Scientist: The target is an archaeal Lrp/AsnC family transcriptional regulator: MIDGTDKAIIQILEDNARASFLDVAKQLKISESTARKRIHNLESEGIIKKYSAIIEPVKVGYGSVALVGIDVISERFLSVAKALTEFDNVKFVATCTGDHMLMVEIWMEKPYELRNFISEKIAKLEGVIRTCPAIINEKLKG

The starting antibody Fv, with heavy (HC) and light (LC) chains each numbered sequentially, is: VH: QVQLVQSGAEVKKPGASVKVSCKASGYTDTDIIISWVRQAPGQGLEWMGWIILKNGNTNYAQKLQGRVTMTTDTSTSTAYMELRSLRSDDTAVYYCARRIGPISQFFLLWGRGTLVTVSS VL: DIQMTQSPSSVSASVGDRVTITCRASQGIKDELAWYQQKPGKAPKLLIYAADLLKSGVPSRFSGSGSGTDFTLTISSLQPEDFATYYCQQGDEEPLTFGGGTKVEIK

Predicted structure:
């Protein structure tokens, strides 16, 4: 169970993962030792999983980004999910309810390459029934 | 959580190499840091380095640089530690251990250990 | 490298005794210290991290204290299952280093 101080720490790190223990402490008017111990506990409990940068894809050469819904036969679900996590250009993989069983975000340099990756790499995984791409024009948040 | 399953004991001659495996069982978050720590018979613990299971990024203890290679197989969720040019003072139990996290450099979960004996 | 010095190297004690083990770092490590218990033929088990944070499931008779360079592990009332070797480990900077161990034996 996390408390209000823990929630405030999480929000600070979500806004700036490079915030030091001292920065966190100053913002919350707590000791640096308290901030450090709280963050250690958040990692130990699995609440903070990792620290990452949020990258603008087009500025690093990825001109084509899509969310792709994927439907899979039941007996192949785990193997397809695992295979999807192994592509470097697949930036997240989630199991879902609703219209699709899996959702992924794919980054590619060019639109043709994105379409080819979906058709030749994803759709050809054994057990994949359907792929439903949605091209991302602009991420307004995230 | 993740259970760490290590390969069995090995006997090697000086100059040989050994490769120890550590399987992180279960389909869970693969952004975990696997550290390797060894313990010579009747002695204390020595940190050897770490590898990130998901992407294979490594950092090795300076004294082992050049002799150690750590790798991963993400399809089996397995980390490997290879130590080359073995010497008798490399005889130890080799543990893999999950580090709590990127900031928390403490070892939450340990494998059972793999005894490597180097004798002529 | 940060050298970790444990004392004593061994202690003989009876069930019910209070046992205190010390660990000294060669430079300040803030509160970045863990304590492990190791029984013969077994892997170490984490007891305490960040100097005084008790790992979930560890009995409350174990406690840690200290900061900077001087740290202690206290077992308030020794139980039969506590006869083991105890190690400290600094997590402040790589290479991560361990103390030499303290063996707690039955008197």
């Amino acid at each position: 169970m996390i408390d209000g101080t823990d929630k405030a720490i999480i929000q600070i790190l979500e806004d700036n993962a490079r915030a030091s223990f001292l920065d966190v402490a100053k913002q919350l008017k707590i000791s640096e030792s308290t901030a450090r111990k709280r963050i250690h506990n958040l990692e130990s409990e699995g609440i903070i999983k990792k620290y990452s940068a949020i990258i603008e894809p087009v500025k690093v050469g990825y001109g084509s980004v899509a969310l792709v819904g994927i439907d899979v036969i039941s007996e192949r679900f785990l193997s397809v999910a695992k295979a999807l996590t192994e592509f470097d250009n697949v930036k997240f993989v989630a199991t879902c309810t609703g219209d699709h069983m899996l959702m992924v975000e794919i980054w590619m340099e060019k639109p043709y390459e994105l379409r080819n990756f979906i058709s030749e790499k994803i759709a050809k995984l054994e057990g994949v029934i359907r792929t439903c791409p949605a091209i991302i024009n602009e991420k307004l948040k995230g | 959580q993740v259970q760490l399953v290590q390969s069995g004991a090995e006997v090697k001659k000086p100059g040989a190499s050994v490769k120890v495996s550590c399987k992180a069982s279960g389909y869970t978050d693969t952004d975990i840091i696997i550290s390797w720590v060894r313990q010579a018979p009747g002695q204390g613990l020595e940190w050897m380095g770490w590898i990130i299971l998901k992407n294979g990024n490594t950092n090795y203890a300076q004294k082992l640089q050049g002799r150690v290679t750590m790798t991963t197989d993400t399809s089996t969720s397995t980390a490997y530690m290879e130590l080359r040019s073995l010497r008798s003072d490399d005889t130890a139990v080799y543990y893999c251990a999950r580090r709590i996290g990127p900031i928390s450099q403490f070892f939450l979960l340990w494998g059972r250990g793999t005894l490597v004996t180097v004798s002529s | 490298d940060i050298q970790m010095t444990q004392s004593p190297s061994s202690v003989s004690a009876s069930v019910g005794d209070r046992v205190t083990i010390t660990c000294r770092a060669s430079q300040g490590i803030k509160d970045e210290l863990a304590w492990y218990q190791q029984k013969p033929g077994k892997a170490p088990k984490l007891l305490i991290y960040a100097a005084d944070l008790l790992k979930s499931g560890v009995p409350s008779r174990f406690s840690g204290s200290g900061s900077g360079t001087d740290f202690t592990l206290t077992i308030s009332s020794l139980q039969p299952e506590d006869f083991a070797t105890y190690y400290c480990q600094q997590g402040d900077e790589e290479p991560l280093t361990f103390g030499g161990g303290t063996k707690v034996e039955i008197k």

Colleague: Every structure and binding outcome here is computed, not measured.

Scientist: What happens with HC P102H + LC D52N? The proline rests against target Y51, and the aspartate forms a salt bridge with target K37.

Colleague: The variant is predicted to bind far worse, with no reliable placement on the target. Losing a charge pair or loosening the CDR-H3 loop could each be responsible.

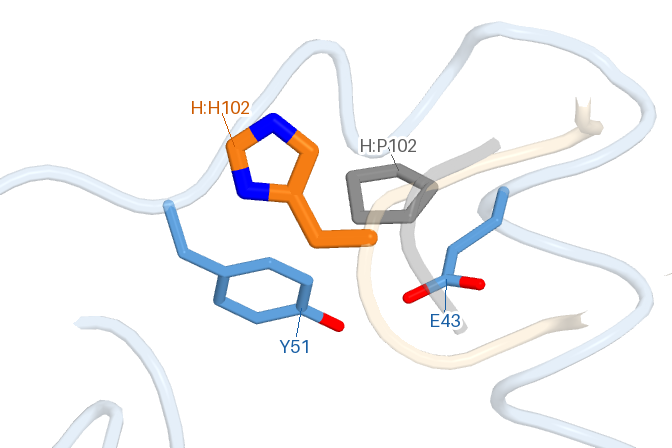
HC P102H near target E43 and Y51, with the old side chain gray, the new one orange and target residues blue. The close-ups each come from a single predicted structure, whose polar contacts are dashed; only those that persist from model to model count as bonds in the text.

Scientist: And HC Y27F + HC I100E? Y27 has no steady contact, while I100 lies against target E43 and S44.

Colleague: Predicted binding is much worse, and the pose is uncertain. A glutamate beside target E43 would plausibly be repelled.

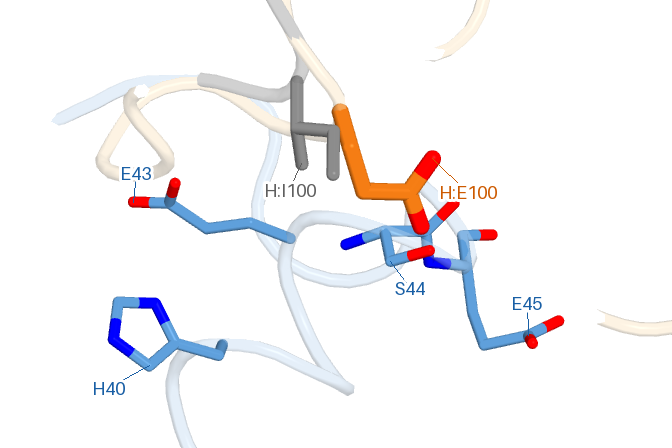
HC I100E overlaid on the earlier pose, with target H40, E43, S44 and E45.

Scientist: Take HC Y27N + LC D31H + LC D52Y. The two aspartates pair with target R36 and K37, respectively, and D31 also hydrogen-bonds to target S33.

Colleague: That is also predicted to bind far worse, without a trustworthy pose. Stripping two acids from a positively charged patch may be costly, as may adding two rings.

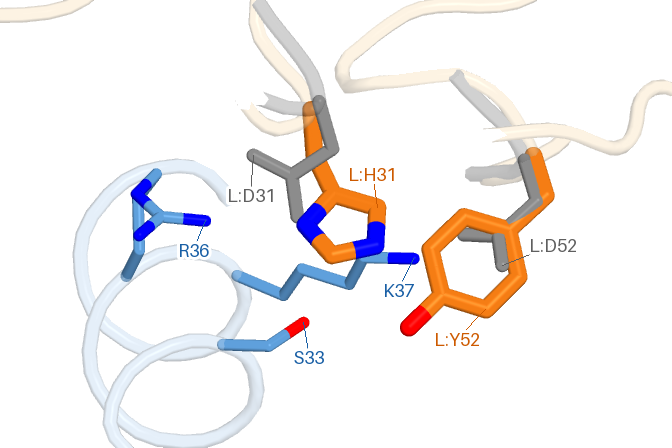
LC D31H + LC D52Y overlaid on the earlier pose, with target S33, R36 and K37.

Scientist: What about HC T28V + HC I103R + LC Y49F? T28 makes no steady contact, I103 touches target F21 and Y51, and Y49 sits against target H40 and hydrogen-bonds to N41 and S44.

Colleague: This variant is predicted to bind better, and all three mutations enter the current lead. R103 keeps the aromatic contacts and adds hydrogen bonds to the backbone of target A17 and A19. F49 still covers target H40, N41 and S44 without its hydroxyl, HC F106 now meets H40, and V28 remains uninvolved. Arginine's long stem and hydrogen-bonding tip seem well suited here, though no mutation is isolated.

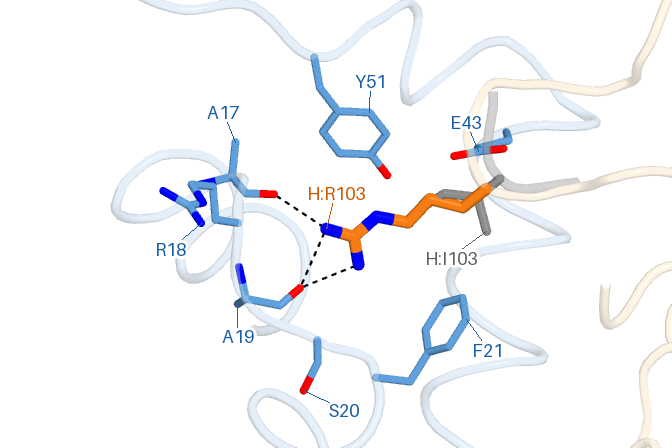
HC I103R among target A17, R18, A19, S20, F21, E43 and Y51.

Scientist: Next is HC G101S + HC F106W. The glycine grazes target E43, and F106 has that H40 contact.

Colleague: It is predicted to bind much worse than the current lead, with no dependable pose. Both residues grow, so crowding is possible, and the loop may need glycine's flexibility.

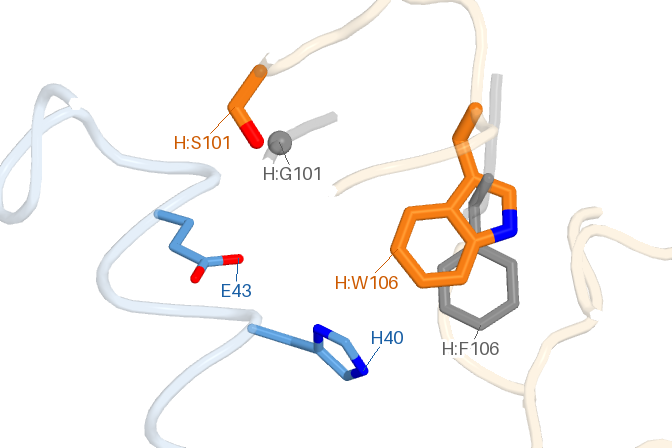
HC G101S + HC F106W beside target H40 and E43.

Scientist: How about HC S104N + HC F106L + LC F49H? All three touch target H40, and the serine also hydrogen-bonds to target E43.

Colleague: Far worse binding is predicted, and the placement is unclear. Replacing three neighbors of H40 at once probably disrupts the fit around it.

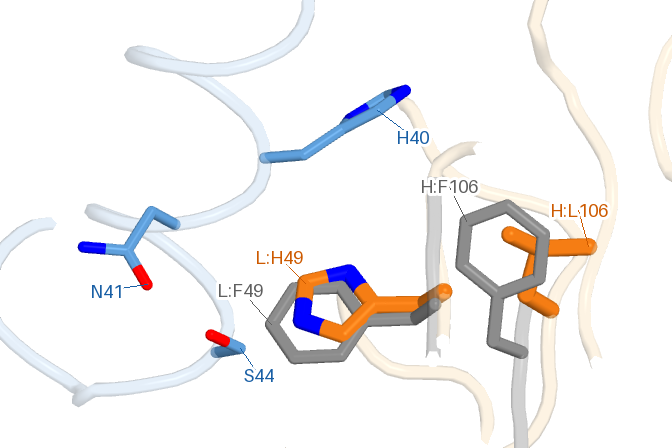
LC F49H + HC F106L near target H40, N41 and S44.

Scientist: HC D31H + HC R103I changes the salt-bridge partner of target K50 and restores the original isoleucine in place of the arginine reaching A17 and A19.

Colleague: The combination is predicted to bind far worse. H31 only brushes K50, while I103 still touches target F21 and Y51 but makes none of arginine's hydrogen bonds. HC F106 and LC E32 also lose packing against target H40. The missing polar anchors at both mutated sites may contribute.

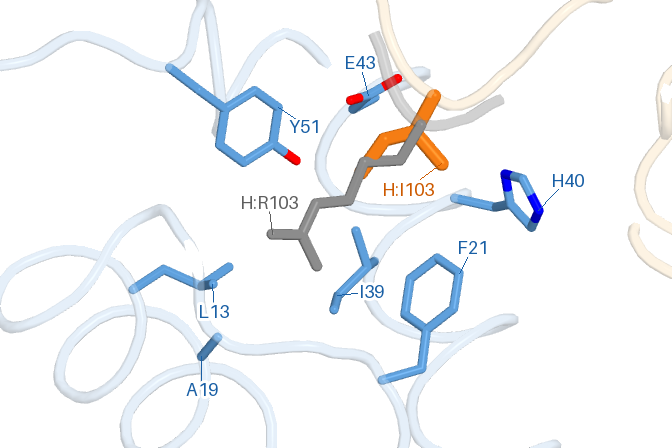
HC R103I among target L13, A19, F21, I39, H40, E43 and Y51.

Scientist: And HC D31S + LC F49E, at the contacts with target K50 and with H40, N41 and S44?

Colleague: Binding is predicted to be much worse, with no convincing pose. Serine cannot form the salt bridge, and glutamate puts a charge where a ring lay. Either could hurt.

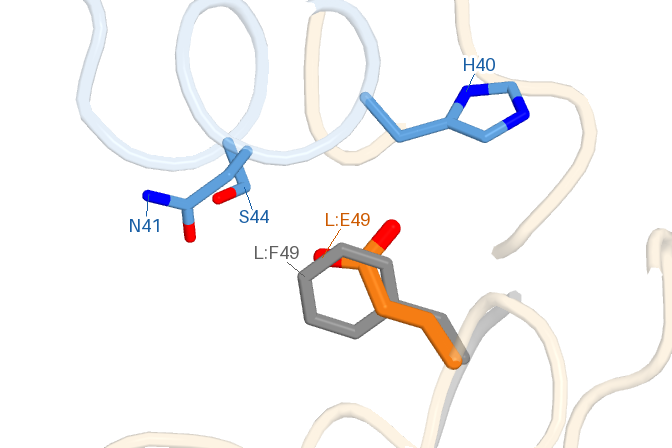
LC F49E overlaid on the earlier pose, with target H40, N41 and S44.

Scientist: HC S104N + LC F49L revisits two neighbors of target H40, leaving HC F106 alone.

Colleague: It too is predicted to bind far worse and lacks a reliable pose. Asparagine may be too large for serine's spot, or leucine a poor substitute for a flat ring.

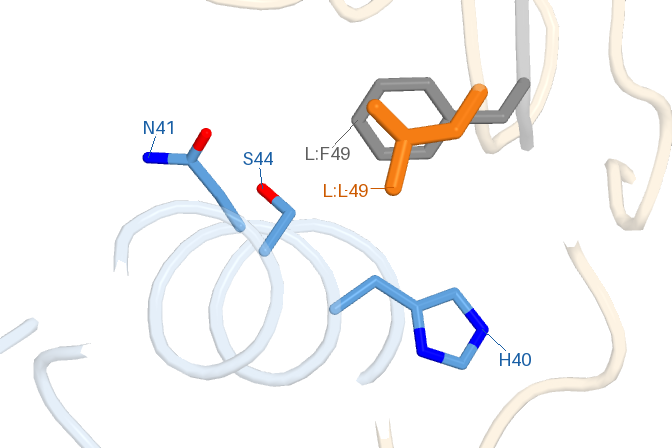
LC F49L beside target H40, N41 and S44.

Scientist: Consider HC R103F + LC D31E + LC D52Q. These hold the target's A17 and A19 backbone, R36 and K37, respectively.

Colleague: Predicted binding is far worse, and the geometry is unresolved. Phenylalanine cannot supply arginine's side-chain hydrogen bonds, and glutamine gives up a charge pair, which likely matters.

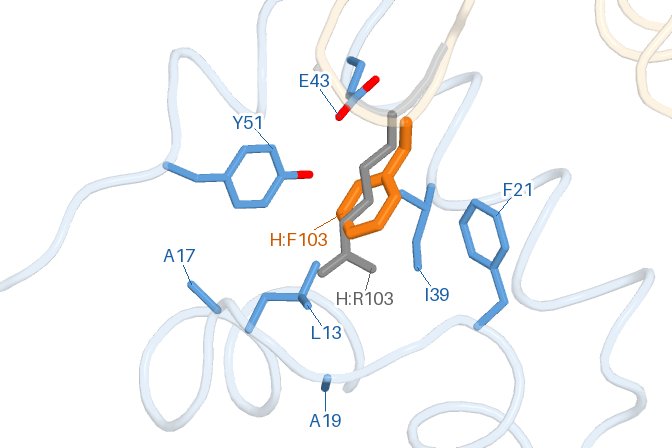
HC R103F among target L13, A17, A19, F21, I39, E43 and Y51.

Scientist: What of HC R99E + HC I100G + LC F49Y? R99 has no steady contact, I100 covers target E43 and S44, and F49 lies on target H40.

Colleague: The variant is predicted to bind much worse, with no clear pose. Tyrosine was accommodated in the starting design, so I suspect the charge reversal or the missing isoleucine side chain.

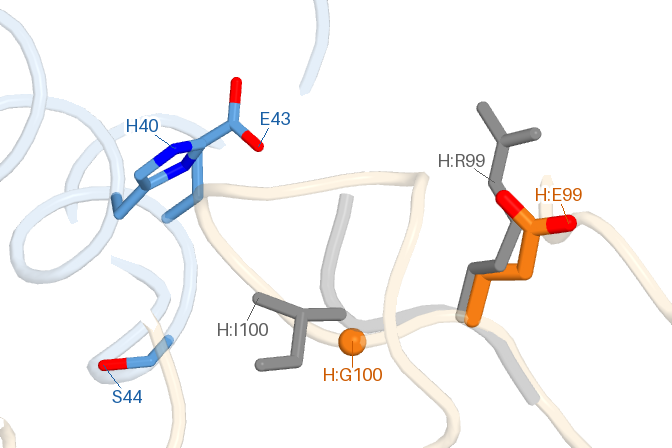
HC I100G + HC R99E overlaid on the earlier pose, with target H40, E43 and S44.

Scientist: Then HC D31Y + HC R103S + LC K30P? The old residues meet target K50, the A17 and A19 backbone, and R36, respectively.

Colleague: Again, far worse binding is predicted, without a dependable placement. Two polar anchors go, and proline may distort CDR-L1.

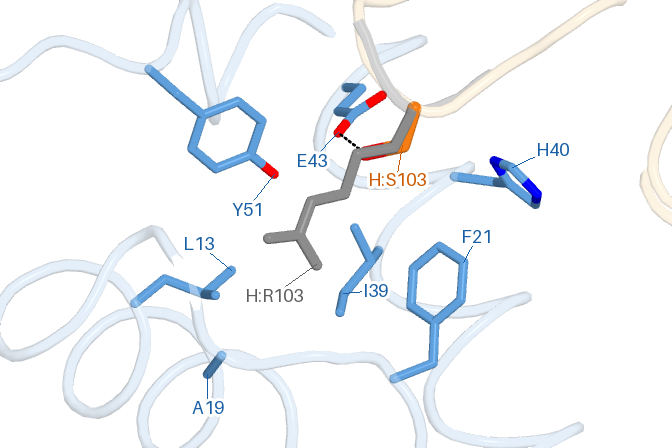
HC R103S among target L13, A19, F21, I39, H40, E43 and Y51.

Scientist: How does LC D31I + LC D92L fare? D31 bonds to target S33 and R36 and touches K37, while D92 has no steady contact.

Colleague: It is predicted to bind better, so both mutations join the current lead. I31 nestles against target S33, R36 and K37, and L92 just reaches R36. LC K30 shifts into a salt bridge with target E32, though it stays near the like-charged R36. Arginine and lysine have hydrocarbon stems, so packing there may compensate for the lost salt bridge. The two mutations cannot be credited separately.

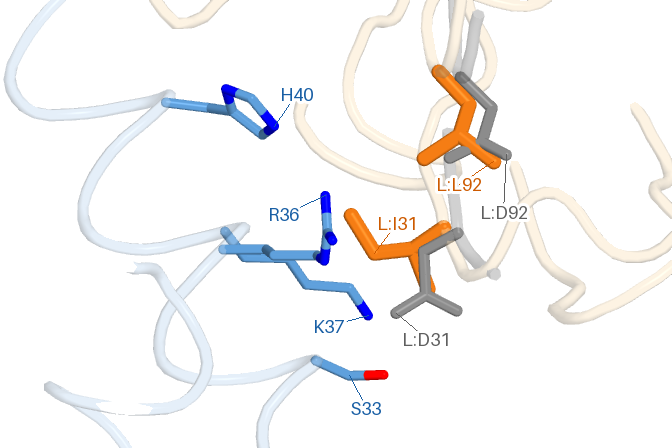
LC D31I + LC D92L near target S33, R36, K37 and H40.

Scientist: What about HC R103F + LC I31D + LC F49Y? These touch the target around A19, R36 and H40, respectively.

Colleague: This is predicted to bind far worse, and its pose is uncertain. Both LC mutations restore residues that docked before, making F103 a suspect, although the reversions may also cost something.

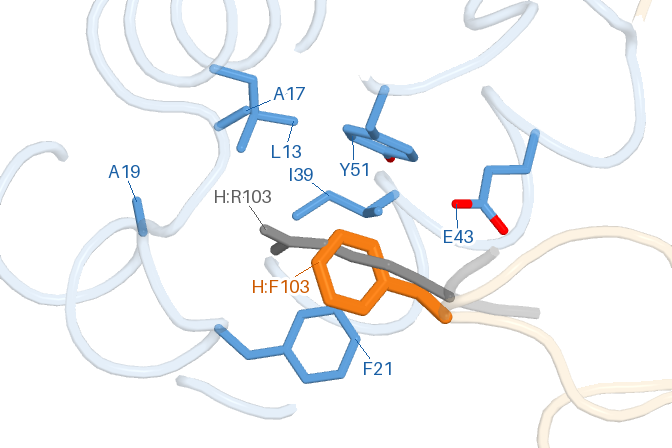
HC R103F with target L13, A17, A19, F21, I39, E43 and Y51.

Scientist: And HC R103S + LC L53V? The arginine spans target A17, A19, F21 and Y51, and the leucine leans on target K37.

Colleague: It is predicted to bind worse. V53 still touches K37, but S103 hydrogen-bonds only to target E43, losing the distant backbone bonds and aromatic packing. HC P102 gains contacts while HC I100 and LC A50 lose some. Serine's short reach seems the likelier cause.

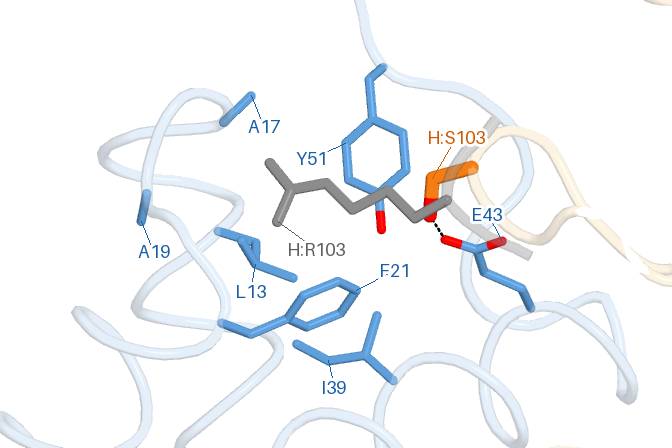
HC R103S beside target L13, A17, A19, F21, I39, E43 and Y51.

Scientist: What happens with HC P102N + HC F106Q + LC K30L? Their partners are target Y51, H40 and E32, respectively.

Colleague: Much worse binding is predicted. N102 keeps Y51 and gains a backbone hydrogen bond to target E43, but Q106 leaves H40, and L30 trades its salt bridge for packing on target R36. HC D31 and HC S77 also lose their bonds to target K50 and K82, suggesting a wider shift.

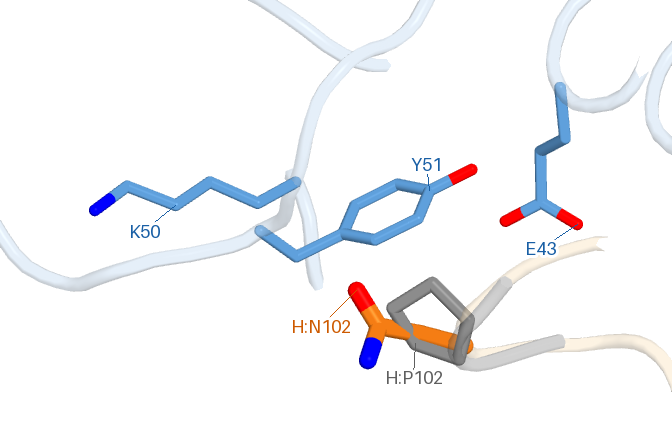
HC P102N near target E43, K50 and Y51.

Scientist: Which design comes out best overall?

Colleague: The one carrying HC T28V + HC I103R + LC D31I + LC Y49F + LC D92L. It is predicted to bind far better than the start, with moderate confidence in the interface: VH: QVQLVQSGAEVKKPGASVKVSCKASGYVDTDIIISWVRQAPGQGLEWMGWIILKNGNTNYAQKLQGRVTMTTDTSTSTAYMELRSLRSDDTAVYYCARRIGPRSQFFLLWGRGTLVTVSS VL: DIQMTQSPSSVSASVGDRVTITCRASQGIKIELAWYQQKPGKAPKLLIFAADLLKSGVPSRFSGSGSGTDFTLTISSLQPEDFATYYCQQGLEEPLTFGGGTKVEIK

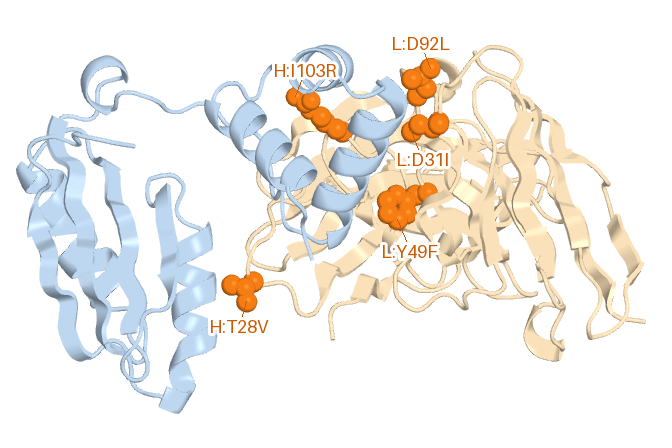
The final complex, with the target pale blue, the binder pale orange and side chains differing from the start as orange spheres.

Scientist: So what does this target want from a binder?

Colleague: The predictions favor arginine at HC 103, reaching the target's A17 and A19 backbone past F21 and Y51. Around target H40, E43 and S44, they favor a small hydrogen-bonding serine at HC 104, phenylalanines at HC 106 and LC 49, and hydrophobic HC I100, with HC G101 and P102 preserved.

Charge pairs flank that core: HC D31 with target K50, LC D52 with target K37, LC E32 with target R36, and LC K30 with target E32. LC 31 can instead use a branched hydrophobic side chain against the stems of R36 and K37.

The predictions argue against shortening HC 103, placing acids at HC 100 or LC 49, resizing the neighbors of H40, or removing the charges at HC 31 and LC 52. Because every variant combines mutations, each of these preferences remains an inference.